Student: The target is UPF0102 protein DRH79_02240 from Cloacimonadota bacterium: MNLEHNKRLGQSGEDSAVDFLLSNGYKIITRNYHSAYGEIDIIALKDDTIVFIEVKTRSSNTEAALNSVSVSKQTKLTKTASIFLSQHTSYEQLATRFDVISIIHKSNRQQLNHLKDAF

The starting minibinder is: QSLFDANPKNLDAVAQSISKELSESDPRKRRLKFFRFQPFFRGLTDEEVRKEFEERLRRAFKERGLSEEDLEDFLELIRIVVEARRREEQ

Predicted complex (target, then binder):
Amino acid sequence: MNLEHNKRLGQSGEDSAVDFLLSNGYKIITRNYHSAYGEIDIIALKDDTIVFIEVKTRSSNTEAALNSVSVSKQTKLTKTASIFLSQHTSYEQLATRFDVISIIHKSNRQQLNHLKDAF
Amino acid sequence: QSLFDANPKNLDAVAQSISKELSESDPRKRRLKFFRFQPFFRGLTDEEVRKEFEERLRRAFKERGLSEEDLEDFLELIRIVVEARRREEQ
């Protein structure tokens, strides 16, 4: 697989996650938020909850990938979320949640699983 | 007006509240509890006040059997938030 195919697959997955979130009543605050410690794929808002979302895209076996965000990655996401909230203090009073959206490409279809409160 | 400039009793109360909330939480989700207290942490810009709070937090964690790893995670997050605010003020 070449670099262009992998890049398009990853971007298609994140775009699908955004569409899913919008259709389920989420407001998208920002995408690809960077800090010195890492990146958060999607930051969204629903029902007075700020939601930090990791998007995982796979073309094969999904169960382990769906449920596995390493402790190291969880730490990086937490640090990045803390910086985001420090820079956007109007959100600091909201409840916070970390979600995983897993997208599997099988044949001509995408299968999307939204794991709320994943960690 | 900083919550910490005039009221050292808030340091103990907050340290106890954090420690209680974490001890009652799923260990895998303890980092989420940090965000409930982030406005307080952001105000710990005076280094002596912050060090005093960190000592009180350490005692409160130990009293409730929370691990040193949990404590170090929280202390690191506190320092990140304080440093981020200081850089914005420059």

Tutor: However plausible they look, all structures and binding effects here are computed, not measured.

Student: Rate the binder swap R42V: does it help, hurt, or stay neutral?

Tutor: It is predicted to be neutral, so the start remains the running best. Valine gives up arginine's salt bridge to target E92 and its packing on target T89. Binder R85 pairs with E92 instead, which may compensate.

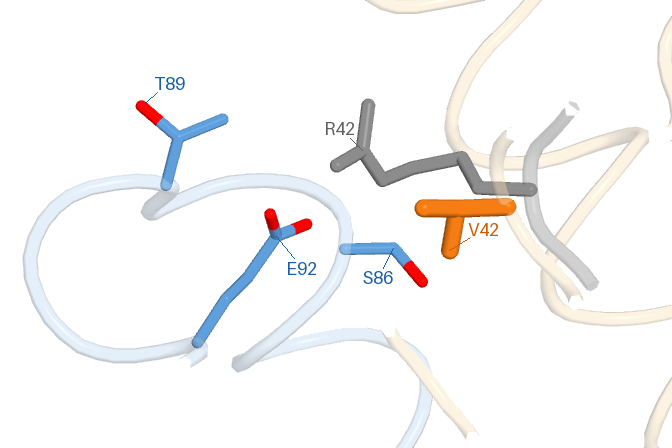
R42V beside target S86, T89 and E92, with the old side chain gray, the new one orange and target residues blue. In every panel, a dashed line is a polar contact in that particular model; the text goes by what most predictions agree on, which may be fewer bonds.

Student: Is complex formation favoured or disfavoured by A84T with E88Q?

Tutor: Favoured in the prediction, making this the running best. Both positions, on binder helix 4, have little target contact beforehand. Now T84 rests against target S86 and Q88 against target Q87. Uncharged polar side chains plausibly suit this polar patch, though neither swap is tested alone.

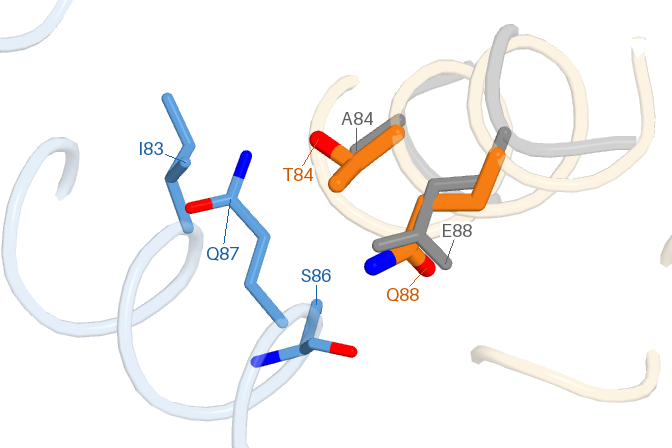
A84T and E88Q near target I83, S86 and Q87.

Student: If we introduce K29R, R31L and L32E, should the binder improve?

Tutor: No, expect no meaningful change, and the swaps are dropped. In the binder's loop, R29 preserves the salt bridge to target D117 but not the backbone hydrogen bond. On helix 2, L31 keeps target T78 and picks up target F98, perhaps covering for E32, which leaves target T96 and F98 for A95.

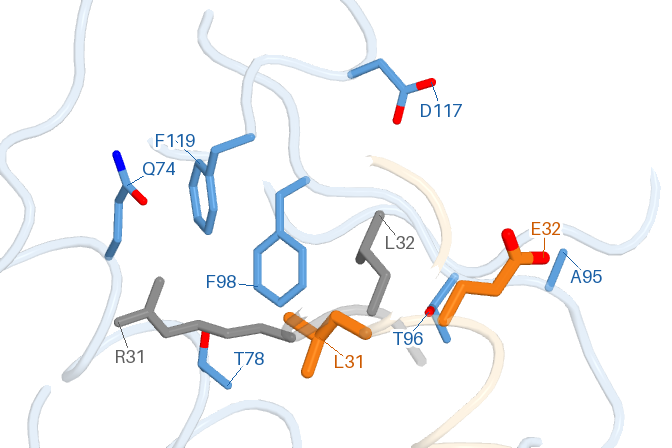
L32E and R31L among target residues including T78, A95, T96 and F98.

Student: What happens to affinity with K29R, R31S and P39R?

Tutor: Predicted affinity falls sharply, and the binder cannot be placed reliably. K29R also appears in the previous, neutral variant, so suspicion falls on shortening R31, which lies against target T78, or replacing the rigid P39.

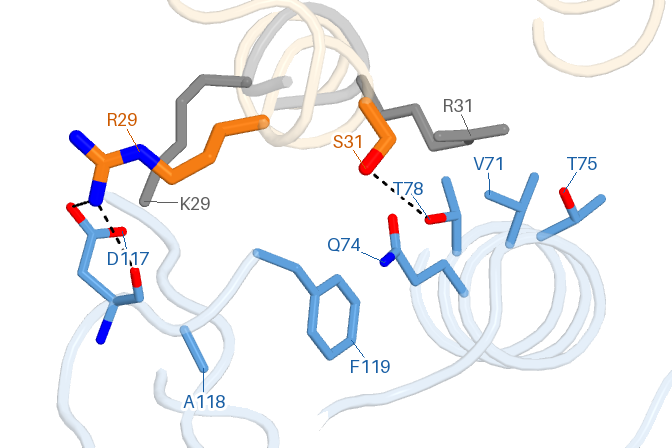
K29R and R31S with target residues including T75, T78 and D117.

Student: Does the P39Q, E76K variant lose or gain affinity relative to the running best?

Tutor: It loses predicted affinity. Q39 has no lasting contact, and K76 forfeits the salt bridge to target K79, possibly repelling it. The binder also shifts, and its K29 lets go of target D117.

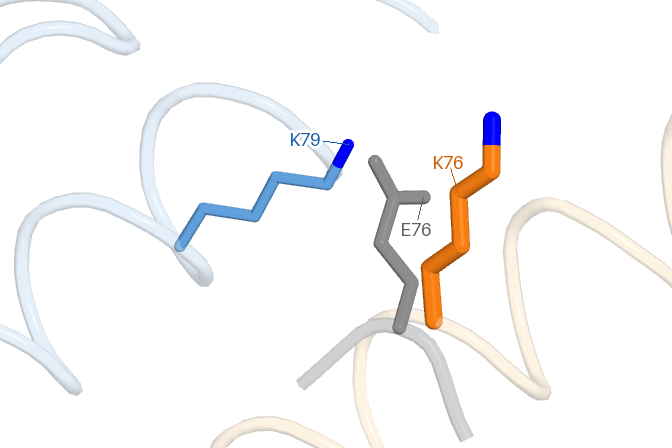
E76K beside target K79.

Student: How do R31V and V81I rate together: helpful, harmful or neutral?

Tutor: Very harmful, the prediction says. In the running best, R31 meets target T78, while V81 only grazes target S82 and S86. The variant has no trustworthy bound arrangement, so contacts cannot assign blame.

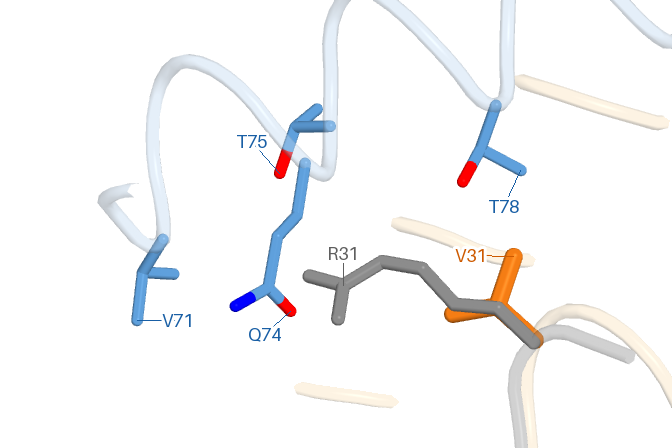
R31V laid onto the earlier design's pose, near target V71, Q74, T75 and T78.

Student: Do L32S, D73N and E76D favour or disfavour complex formation?

Tutor: They are predicted to favour it, and all three join the running best. S32 loses leucine's contact with target T96 but keeps F98 and hydrogen-bonds to the target's F119 backbone. Binder position 73 stays off the interface, and the shorter D76 loses the salt bridge to target K79. The new hydrogen bond may outweigh that loss, but no swap is isolated.

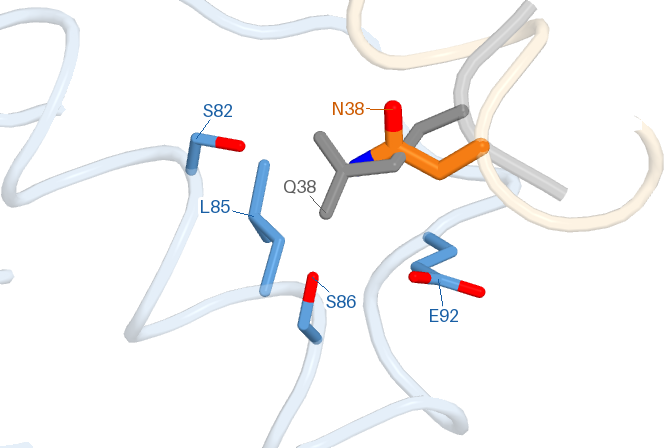
Q38N near target S82, L85, S86 and E92.

Student: Taking a step back to the running best as it stands just before those three swaps, should we expect R28W, Q38N and L77H to improve it?

Tutor: No, expect a steep decline, with no dependable pose. R28 only brushes target F119, but Q38 hydrogen-bonds to target S82 and S86, and L77 lies against target T78 and K79. A shorter amide or a polar ring might disrupt these contacts. The L32S, D73N and E76D variant is the one carried forward.

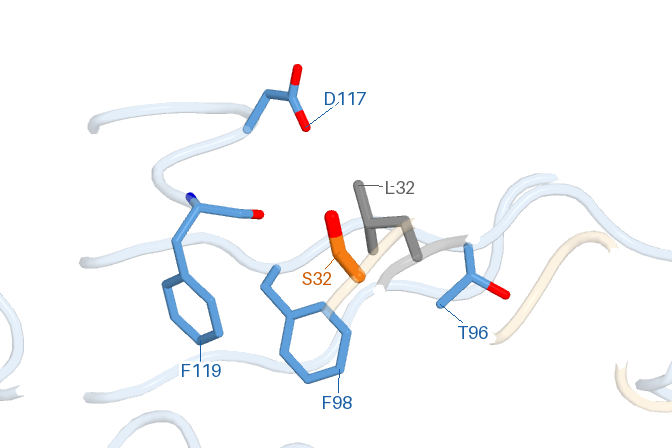
L32S near target T96, F98, D117 and F119.

Student: What happens to affinity when F34T, P39Y and I80Y go in?

Tutor: Computed affinity falls a long way, and the binder's placement becomes uncertain. F34 and P39 make only glancing contacts, whereas I80 nestles against target Y37, K79 and I83. Tyrosine may be too bulky there, though the other swaps could contribute.

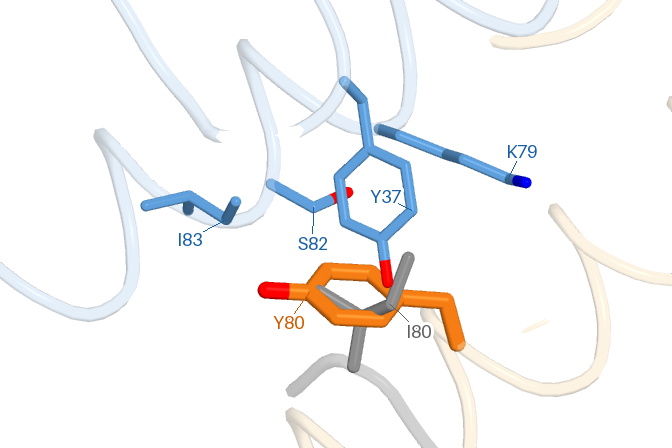
I80Y beside target Y37, K79, S82 and I83.

Student: Does R85V gain or lose affinity against the running best?

Tutor: Neither, by prediction, so R85 stays. Neither side chain holds a lasting target contact here.

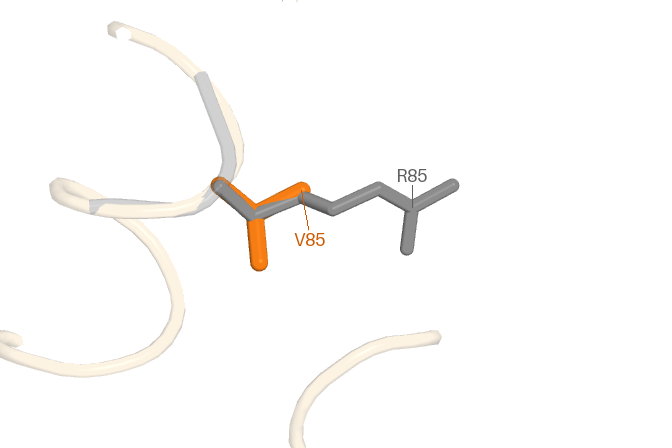
R85V, with no target residue close enough to draw.

Student: Rate E69D with D76R: helps, hurts, or neutral?

Tutor: It hurts predicted binding badly. D69 loses a faint contact with target V71, and R76 puts a positive charge close to target K79. Repulsion would fit the earlier E76K variant too, although both include a second swap.

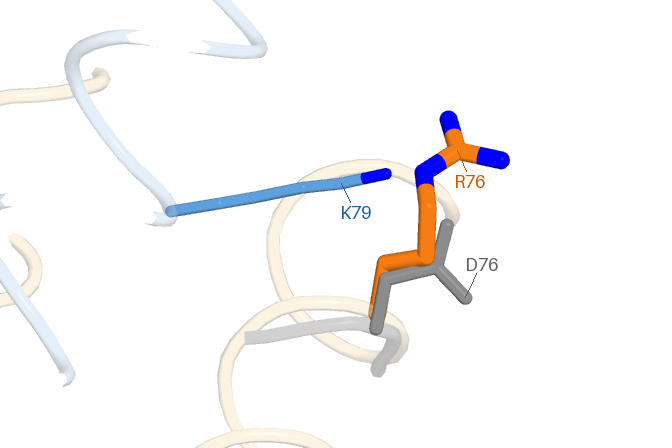
D76R beside target K79.

Student: Is complex formation favoured or disfavoured by V82A?

Tutor: Favoured, as modelled, and this becomes the running best. Neither valine nor alanine steadily touches the target. Elsewhere, binder R42 gains a hydrogen bond to the target's S86 backbone, while binder Q38 loses packing against target S82. The contacts offer no direct explanation.

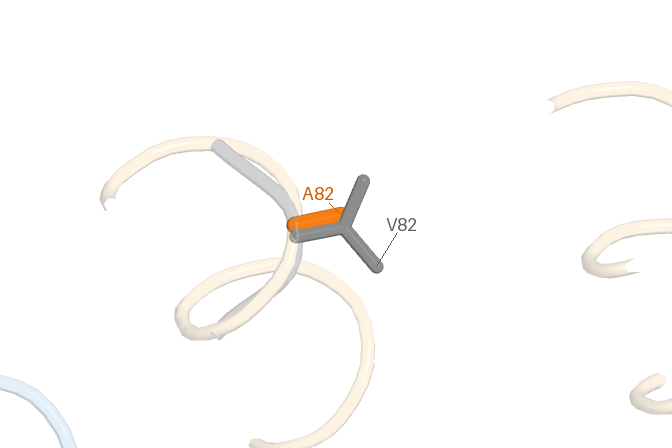
V82A, with no target residue within drawing range.

Student: Should we expect L77K to improve the binder?

Tutor: No, expect a decline. Lysine still lies against target T78 and K79 and even adds a hydrogen bond to T78. Partly burying a positive charge beside K79 probably costs more than that bond returns.

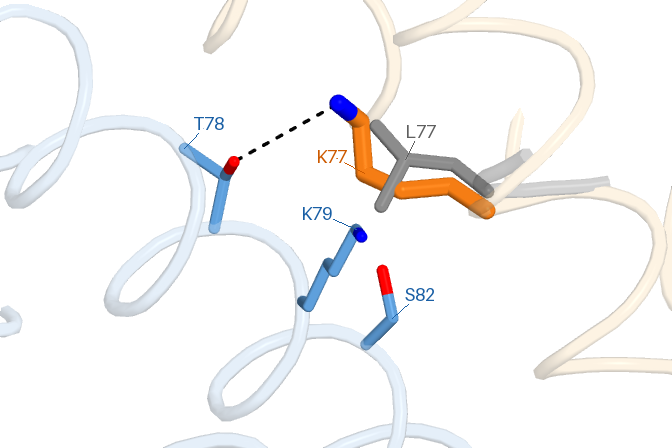
L77K near target T78, K79 and S82.

Student: What do K29D and R31L do to affinity?

Tutor: Predicted affinity falls steeply. D29 loses lysine's salt bridge and hydrogen bond to target D117, along with its contact with target F119. L31 trades a hydrogen bond to target T75 for packing, and binder S32 loses its hold too. Since R31L is tolerated in an earlier combination, the charge reversal is the likelier cause.

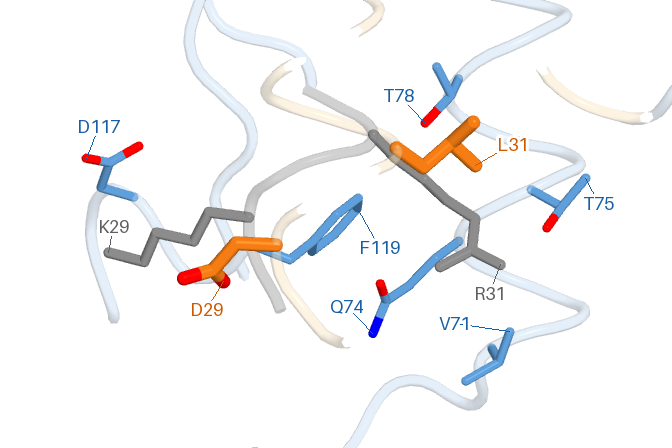
R31L and K29D with target residues including T75, T78, D117 and F119.

Student: Does the F35Y, L77G variant lose or gain affinity?

Tutor: It loses a great deal of predicted affinity. Y35 keeps phenylalanine's packing partners and adds a hydrogen bond to the target's T78 backbone, while G77 abandons target T78 and K79. Glycine may also loosen helix 4, but the tyrosine cannot be cleared of blame.

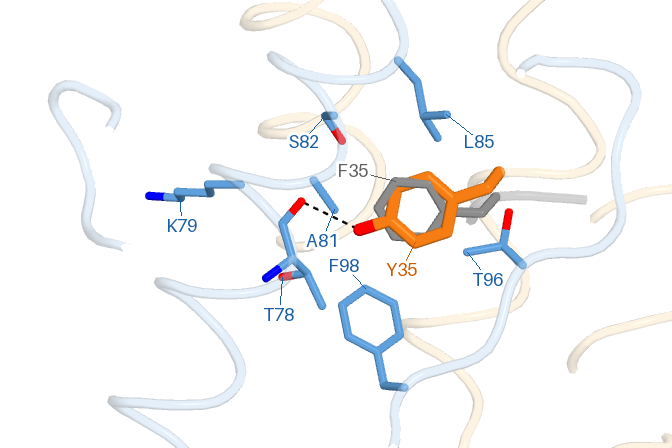
F35Y among target residues including T78, A81, L85 and F98.

Student: Rate Q38L: helpful, harmful or neutral?

Tutor: Harmful, according to the prediction. Leucine still touches target L85 but cannot make glutamine's hydrogen bonds to target S86, E92 and the S82 backbone, suggesting that this site needs a polar group.

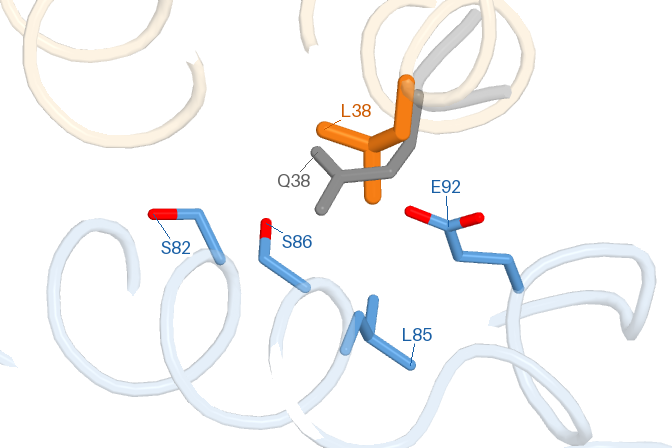
Q38L near target S82, L85, S86 and E92.

Student: Which design is best overall?

Tutor: The one carrying L32S, D73N, E76D, V82A, A84T and E88Q, predicted to bind far better than the start: QSLFDANPKNLDAVAQSISKELSESDPRKRRSKFFRFQPFFRGLTDEEVRKEFEERLRRAFKERGLSEEDLENFLDLIRIVAETRRRQEQ

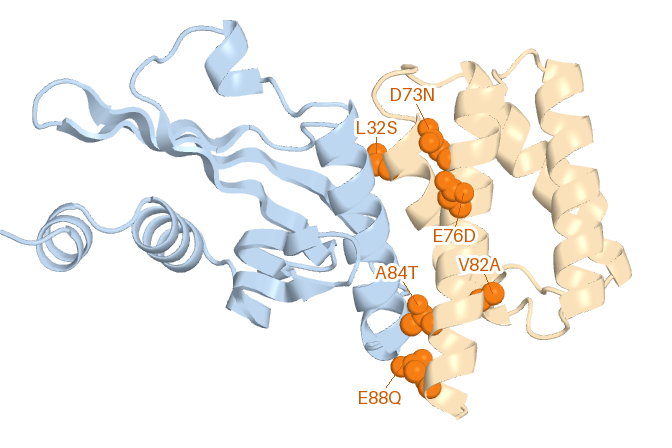
The final complex, with the target pale blue, the binder pale orange and side chains that differ from the start as orange spheres.

Student: What does this target want from a binder?

Tutor: The predictions favour a nonpolar centre, with binder F35 against target T78, A81, S82, L85, T96 and F98, and binder L77 and I80 around target K79. They favour a positive side chain at binder position 29 facing target D117, and a hydrogen-bonding glutamine at 38. Uncharged polar S32, T84 and Q88 suit the binder's rim, though each arrives with other swaps. Binder R31 and R42 reach target T75 and E92 respectively, yet each is replaceable in at least one setting.

The predictions argue against a negative charge at 29, a positive charge at 76 or 77, and leucine at 38. Glycine at 77 and tyrosine at 80 also look risky. Of these warnings, only L77K and Q38L rest on single swaps.